Side-chain replacements in a nanobody designed against a PaaI family thioesterase

The starting design is a 114-residue nanobody (VHH) modelled against the strands and adjoining loops of a PaaI family thioesterase from Bacillaceae. All structures and outcomes described here are computed, and none has been measured experimentally.

Target sequence: MDLIDVANLPIELKEIVEEYRKGSHWQHMNFEVQSINKGFVSLKLTNREEFNNIKGTIHGGILAALLDTTMGMTARTMLKGSPVTIQLNIQYVKPVINETIFSKSKMINISRQVCFLEGQIFDEADNLIAFATGSFKVS

Starting nanobody: QVQLVETGGGLVQPGGSLRLSCTASGFTLSDYNVTWYRQAPGKQRELVAVIAKKDGITNYTDSVRGRFTISRDNTKNMVYLQMNSLKPEDTAVYYCNVLEVPSWGQGTQVTVSS

Modelled complex:
């Protein structure tokens, strides 16, 4: 079963996508939604020179921003309110050179207003680049 | 129907070993990154280990690094978690997971008790 296309999203999910697209950080990074469901979000980030560290690989902070946004957005699909990161634990697996990267996030569980989430980043060849867990308070 | 099933849990003394198994029906595990999580009573599920689909790179949470080993056997469509030098703090229900699969299995109970 394929994920729901962005153009054909249920109204609640479409509103969340539109909400995020208005954000200055989202616009600065130029994230693109690949798929969104309750408890699952996938984003795309096209690389730019400004994202690279001095070694020419994508900066770990950029990977962190992609994970944080993807996981927070996933939390937003689960609870009404604005997600705030409590913690984000990232394991950087493989460097990325001059490639588009993709993220996926899945809700692990919810306790009251806190979502616990897993996030992963992949390169164009579908190799795992980074893996994360985190918690977000939605209020 | 897509399903993950965890087996191999049990009661073991501190310092002992167990091998957990994760099997899948309805899909091929080698097409996905596979993770092990665990959940102790009253606690949140926490990451234990991950094995990457393509290059088989593994990673572990710090509390199990050097004691646990995640591996896969693609011919049997299985993923394993070898747990050595078990401690009471490892007591939990263990789950294997694939991010793209929205449901969780029943898990397998590991109890480390003197």
């Amino acid at each position: 079963m394929d994920l729901i296309d962005v153009a054909n999203l249920p109204i609640e999910l479409k509103e969340i996508v539109e909400e995020y697209r208005k954000g200055s950080h989202w616009q600065h990074m130029n994230f693109e939604v690949q798929s969104i469901n309750k408890g699952f979000v996938s984003l795309k980030l096209t690389n730019r020179e400004e994202f690279n560290n001095i070694k020419g690989t994508i900066h770990g902070g950029i990977l962190a921003a992609l994970l944080d946004t993807t996981m927070g957005m996933t939390a937003r699909t689960m609870l009404k309110g604005s997600p705030v990161t409590i913690q984000l634990n990232i394991q950087y697996v493989k460097p990325v050179i001059n490639e588009t990267i993709f993220s996926k996030s899945k809700m692990i569980n919810i306790s009251r207003q806190v979502c616990f989430l897993e996030g992963q980043i992949f390169d164009e060849a579908d190799n795992l680049i980074a893996f994360a867990t985190g918690s977000f308070k939605v209020s | 129907q897509v399903q993950l099933v965890e087996t191999g849990g049990g009661l073991v003394q501190p310092g002992g070993s167990l091998r957990l198994s994760c099997t899948a029906s309805g899909f091929t595990l080698s097409d996905y990154n596979v993770t092990w999580y665990r959940q102790a009573p009253g606690k949140q599920r926490e990451l234990v280990a991950v094995i990457a689909k393509k290059d088989g790179i593994t990673n572990y949470t710090d509390s199990v690094r050097g004691r646990f080993t995640i591996s896969r056997d693609n011919t049997k469509n299985m993923v394993y978690l070898q747990m050595n030098s078990l401690k009471p703090e490892d007591t939990a229900v263990y789950y294997c997971n694939v991010l793209e699969v929205p449901s969780w299995g029943q898990g397998t109970q590991v109890t480390v008790s003197s």

Residues are numbered sequentially along each chain, not by an antibody scheme. The nanobody's CDR3 lies against the target strand carrying K104 and K106, CDR1 meets target Q120, L128 and F131, and CDR2 reaches the target loops around V93 and D126. Framework residues also take part, covering target I108, F116, E118 and F131. Each mutant is made from and compared with the reference, the best design so far, which is initially the starting design.

The mutant with V to I at position 101, in CDR3, is predicted to bind about as well as the reference. Both residues hydrogen bond to target K106 through their backbone, an interaction that an extra methyl group need not disturb. V101 is retained.

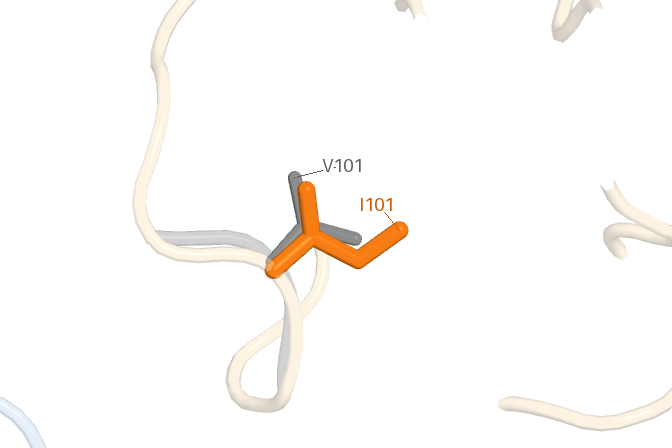
V to I at position 101, with the old side chain in gray and the new in orange; target residues, blue in other close-ups, are too distant to be drawn. Here and below, any dashes link polar atoms that lie close in one sampled model; the description keeps to bonds found in a majority of the models.

Compared with the reference, D to N at position 55, in CDR2, produces looser predicted binding. D55 forms a salt bridge with target K94, whereas the mutant cannot be placed reliably on the target. Asparagine is similar in size but neutral, so the missing charge is a plausible cause. D55 stays.

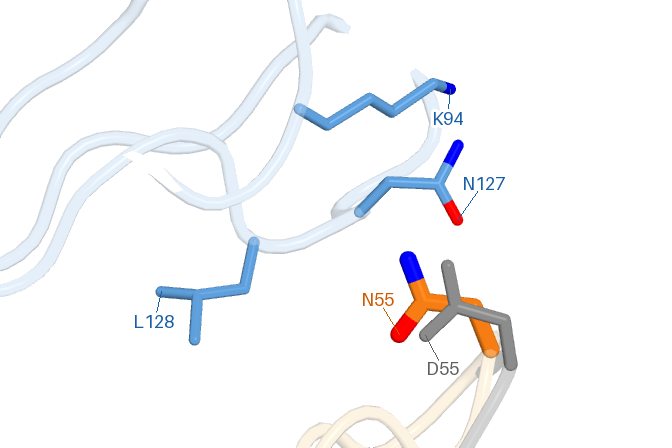
D to N at position 55, with target K94, N127 and L128.

Following replacement of P with Y at position 102, in CDR3, predicted binding is reduced. P102 only grazes target K106, and the mutant's placement is too uncertain to assign contacts. Proline restricts the backbone and may help shape the loop in a way tyrosine cannot. The reference is unchanged.

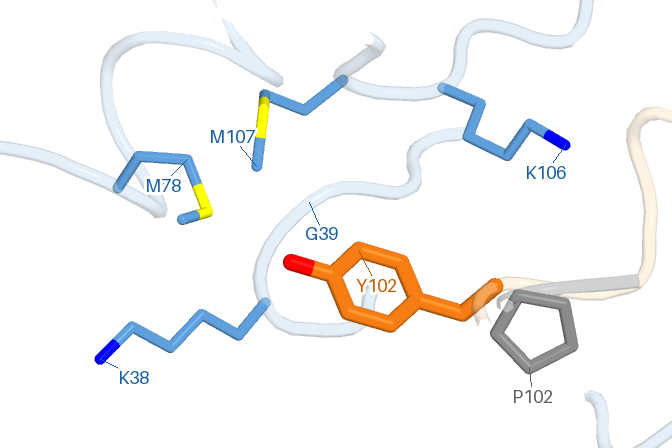
P to Y at position 102, with target K38, G39, M78, K106 and M107.

Combining A to M at position 52, in CDR2, with N to Y at position 97, in CDR3, is strongly unfavorable for predicted binding. In the reference, A52 rests against target L128 and N97 hydrogen bonds to target K106. The mutant yields no dependable model of the complex. Both new side chains are larger and could crowd the interface, but their effects cannot be separated. Neither is kept.

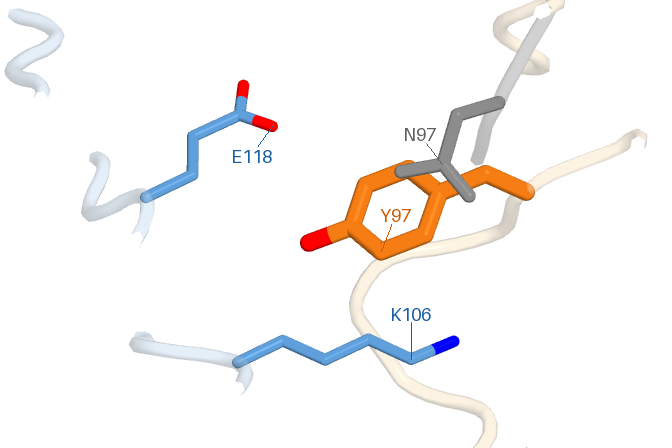
N to Y at position 97, with target K106 and E118.

The mutant with I to F at position 57, in CDR2, and P to V at position 102, in CDR3, is expected to bind far more strongly than the reference. F57 lies against target V93 as isoleucine did, and V102, like proline, scarcely reaches target K106. Elsewhere, binder L47 gains contact with target T133 and binder N97 gains a hydrogen bond to target E118. Binder Y37 loses its packing against E118, and binder D55 loses its salt bridge. A broad aromatic ring may cover the nonpolar surface around V93 better, although this mutant alone cannot assign the gain to either replacement. Both are carried into the new reference.

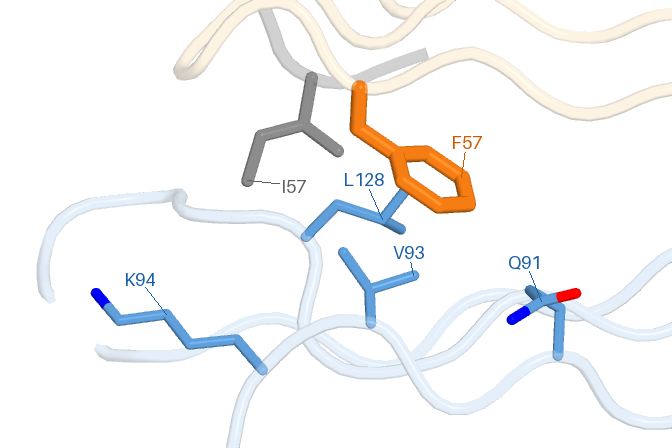
I to F at position 57, with target Q91, V93, K94 and L128.

The joint effect of N to S at position 33, in CDR1, and L to F at position 99, in CDR3, is to weaken predicted binding. S33 preserves the hydrogen bond to target Q120. F99 keeps leucine's contacts with target K104, S105, K106, E118 and Q120, and adds F40 and G119. The surrounding interface shifts: new contacts form with target E118 and N109, while binder T35, L47 and N59 lose their packing against target F131, T133 and Q91, respectively. Wider contact at one position thus does not ensure a better design, though either replacement could be responsible. Both are dropped.

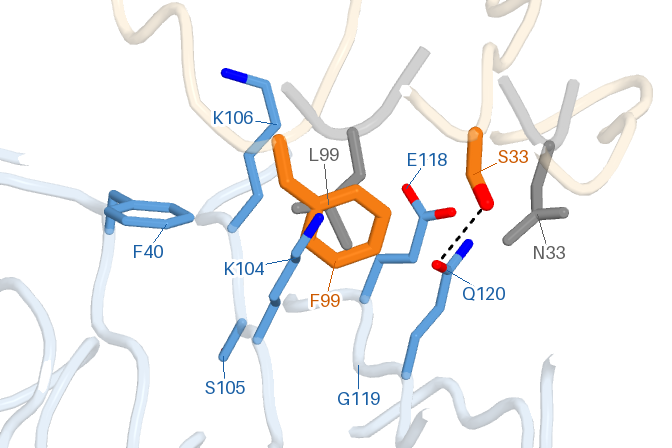
L to F at position 99 and N to S at position 33, with target residues including F40, K104, K106, E118 and Q120.

The mutant with L to H at position 99 is a far weaker predicted binder than the reference. L99 spans the target strands bearing K104 to K106 and E118 to Q120, while the histidine mutant has no well-defined position on the target. Although lysine, glutamate and glutamine have polar tips, their hydrocarbon stems may suit an aliphatic partner better than a polar ring. Histidine is not adopted.

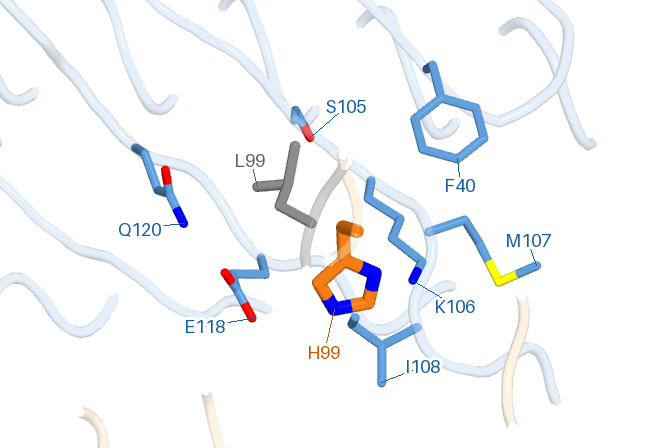
L to H at position 99, laid onto the reference pose, with target residues including F40, K106, E118 and Q120.

Relative to the reference, N to G at position 33 together with T to I at position 35, both in CDR1, produces much looser computed binding. N33 hydrogen bonds to target Q120 and T35 sits against target F131, but the mutant's contacts cannot be established. Glycine removes a hydrogen-bonding side chain, and isoleucine exchanges a hydroxyl for a larger nonpolar group. Either could be harmful, and neither is retained.

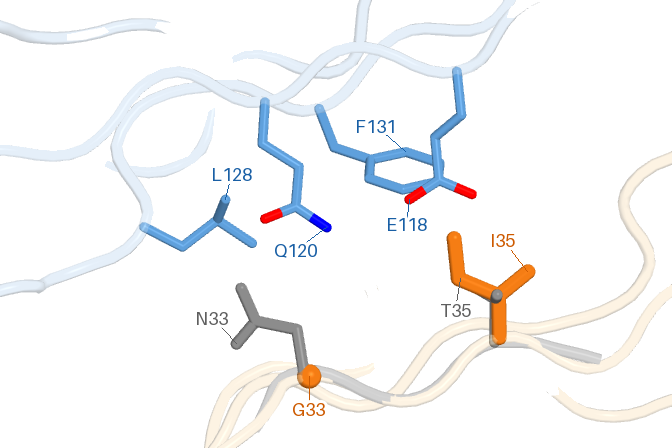
T to I at position 35 and N to G at position 33, laid onto the reference pose, with target E118, Q120, L128 and F131.

Following replacement of V with E at position 101, predicted binding is greatly reduced. The backbone hydrogen bond to target K106 disappears, and E101 instead touches and hydrogen bonds to target N37. Binder F57 gains contact with target L128, but binder T35 leaves target F131 and binder N97 loses its bond to target E118. The new interactions apparently do not make up for losing valine, which stays.

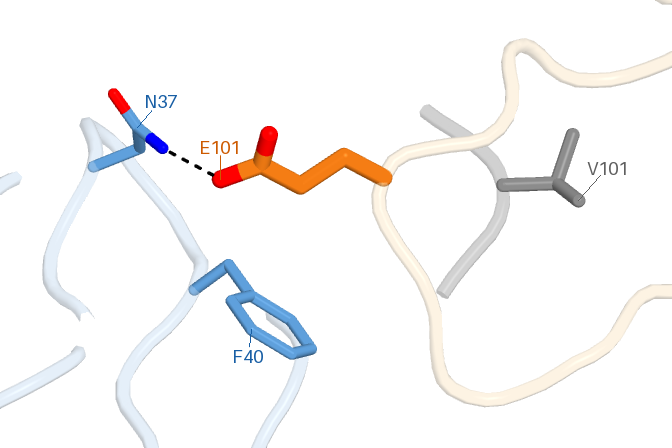
V to E at position 101, with the reference nanobody laid onto the mutant pose, beside target N37 and F40.

The replacement T to L at position 35 is strongly unfavorable for modelled binding. Threonine fits against target F131, close to the polar target residues E118 and Q120. With leucine, no reliable arrangement of the complex emerges. The site may lack room for a larger side chain or may favor a hydroxyl, and T35 is kept.

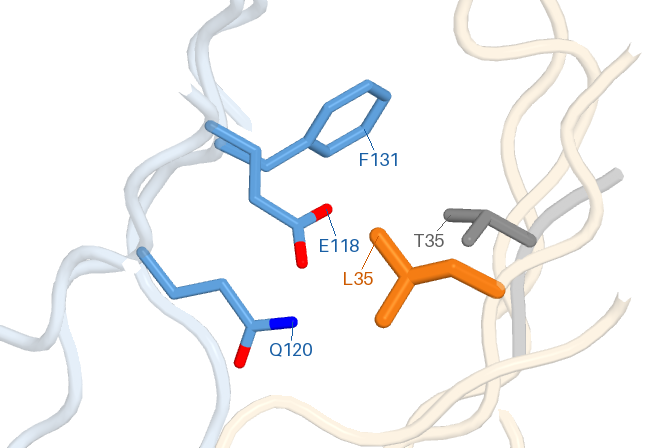
T to L at position 35, with target E118, Q120 and F131.

The mutant with T to I at position 35 alone is expected to bind far less strongly than the reference. Its placement is again uncertain, leaving the fate of the contact with target F131 unknown. Isoleucine shares threonine's branching at the beta carbon, so that feature appears insufficient here. This replacement could by itself account for the earlier result with G33, and it is discarded.

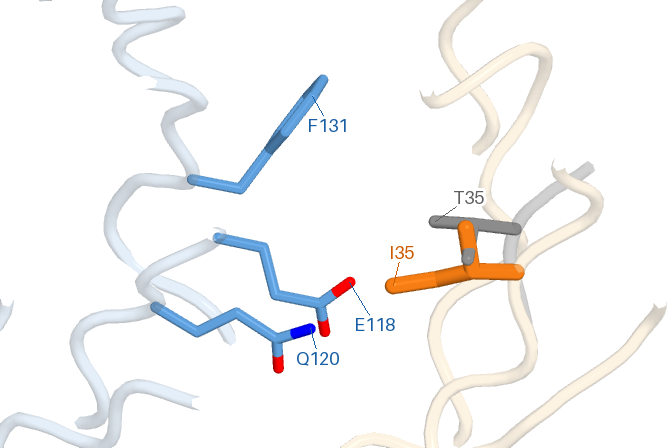
T to I at position 35, with target E118, Q120 and F131.

The effect of L to I at position 99 is to improve predicted binding. I99 keeps the contacts with target K104, S105, K106, E118 and Q120 and adds G119, while binder F57 extends to target L128. Moving the branch point preserves size and nonpolar character, and may let the side chain settle more closely against the strands. This mutant becomes the reference.

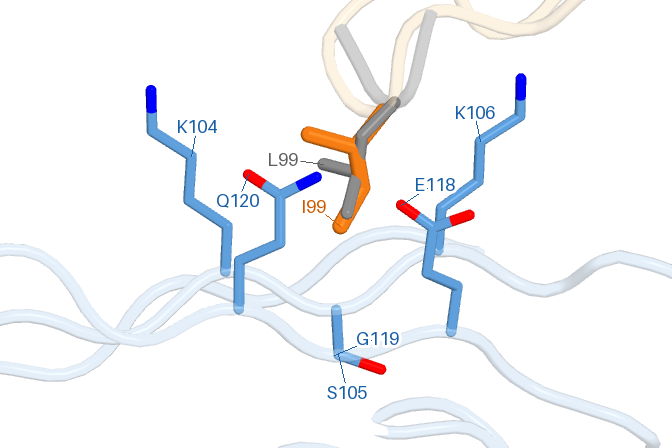
L to I at position 99, with target K104, S105, K106, E118, G119 and Q120.

The mutant with V to P at position 102, which restores the starting residue, is a stronger predicted binder than the reference. Both residues merely brush target K106, so contacts do not explain the gain, though proline may steady CDR3. The result suggests that F57 drove the earlier improvement in which it was paired with V102. P102 joins F57 and I99 in the new reference.

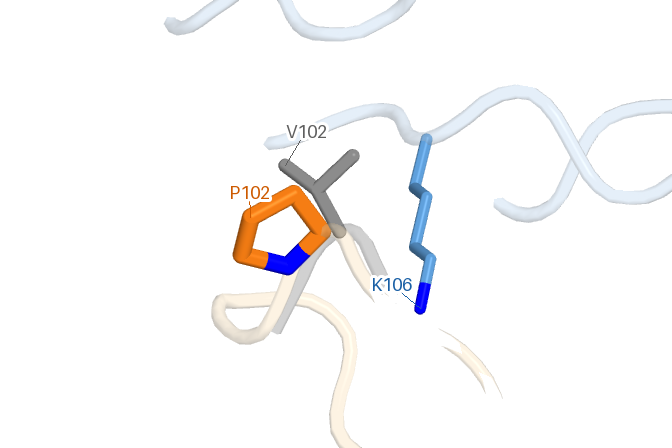
V to P at position 102, with target K106.

Compared with this reference, F to N at position 57 produces much looser predicted binding. F57 covers target V93 and L128, whereas N57 makes no persistent contact. Binder Y37 shifts its packing from target I108 to E118, and binder N59 takes over from T35 against target F131. A small polar amide is probably a poor match for the nonpolar loop residues, and F57 stays.

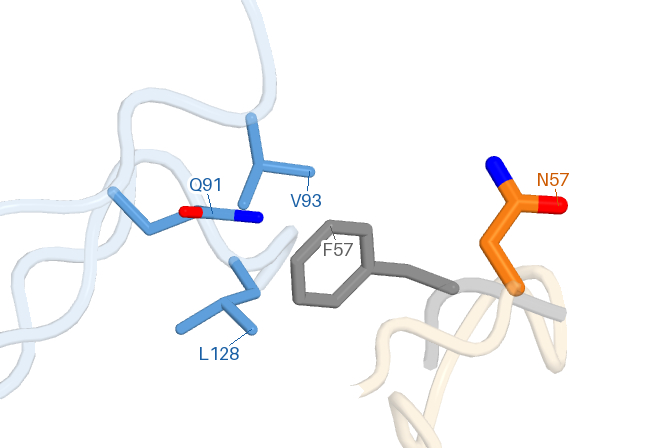
F to N at position 57, with target Q91, V93 and L128.

Following replacement of F with L at position 57, computed binding is greatly reduced. Leucine still meets target V93 but no longer reaches L128. New packing appears at target E118, N127 and F131, yet binder T35 loses its own contact with F131 and binder N59 loses a hydrogen bond to target Q91. Hydrophobicity alone seems insufficient, and the ring's reach or flat shape probably matters. F57 is retained.

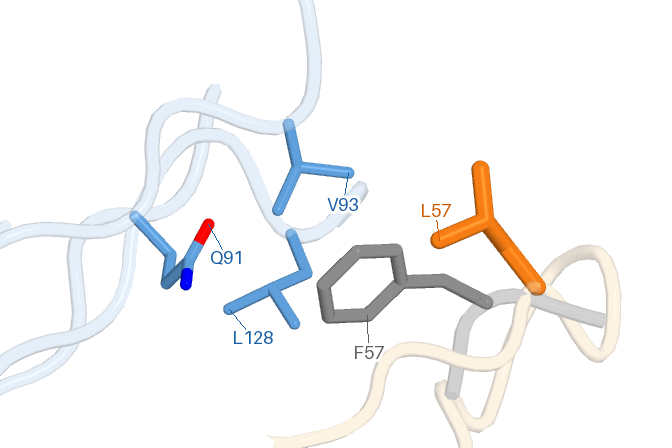
F to L at position 57, with target Q91, V93 and L128.

The replacement V to E at position 101, now made alongside I99 and P102, is strongly unfavorable for predicted binding. This time the backbone hydrogen bond to target K106 survives, so its loss cannot be the general explanation for glutamate's effect. Despite added packing at target N109, E118 and N127, binder T35 and L47 both part from target F131, and binder N97 loses its bond to K106. Glutamate may act indirectly by changing how the nanobody sits, and it is not kept.

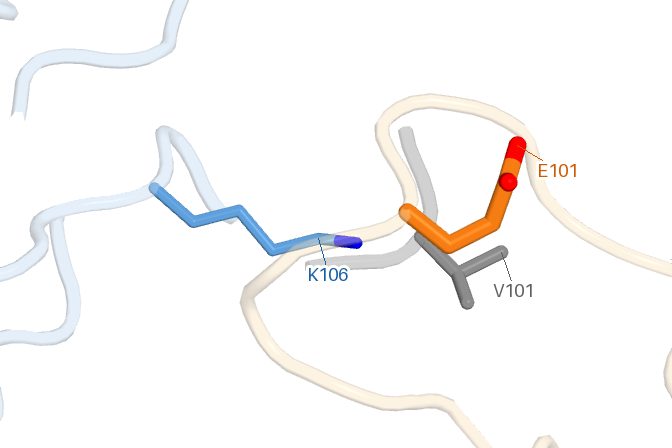
V to E at position 101, with target K106.

The mutant with V to Y at position 101 is expected to bind far less strongly than the reference. The backbone bond to target K106 persists, binder Q44 gains contact with target N109, and binder N97 loses its bond to target E118. These modest changes do not readily explain so large an effect. Since isoleucine is tolerated and glutamate and tyrosine are not, the loop may prefer a beta-branched aliphatic residue here. V101 stays.

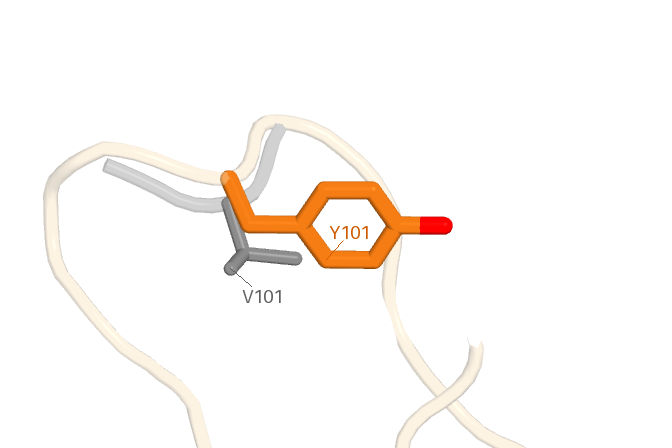
V to Y at position 101, with no target residue near enough to be drawn.

The best design overall differs from the start by I to F at position 57 and L to I at position 99. It is predicted to bind far better than the starting design, and its interface is modelled with confidence.

Final nanobody: QVQLVETGGGLVQPGGSLRLSCTASGFTLSDYNVTWYRQAPGKQRELVAVIAKKDGFTNYTDSVRGRFTISRDNTKNMVYLQMNSLKPEDTAVYYCNVIEVPSWGQGTQVTVSS

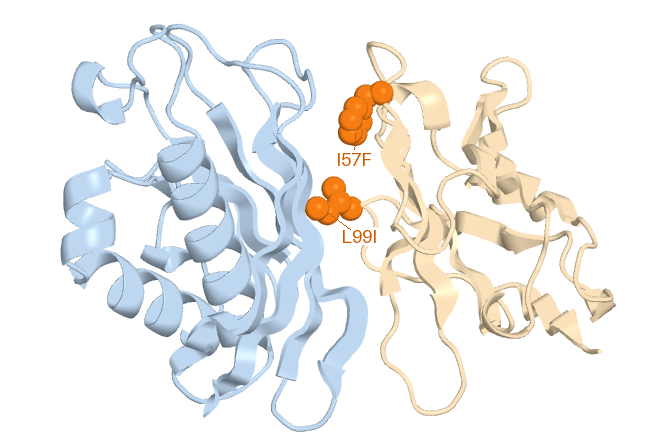
The final complex, with the target in pale blue, the nanobody in pale orange and the changed side chains, F57 and I99, as orange spheres.

For this target, the predictions favor nonpolar side chains of particular shapes: phenylalanine at binder position 57 to span target V93 and L128, and isoleucine at position 99 to lie across the target strands bearing K104 to K106 and E118 to Q120. They also favor the small threonine at position 35 beside target F131, valine or isoleucine at 101, and proline at 102, the last two positions probably serving loop shape. Aspartate is preferred to asparagine at 55 in the starting design, although its salt bridge is absent from the final model.

Around these positions, the final model holds hydrogen bonds from binder N33 to target Q120, binder N59 to target Q91, and binder N97 to target K106 and E118. Binder K53 and E100 form salt bridges with target D126 and K104, respectively, and the framework covers target I108, F116 and F131. None of these binder residues is tested on its own. The predictions argue against larger aliphatic residues at 35, smaller or polar residues at 57, histidine at 99, glutamate or tyrosine at 101, and tyrosine or valine at 102. They also disfavor M52 with Y97 and S33 with F99, on evidence that applies only to the pairs.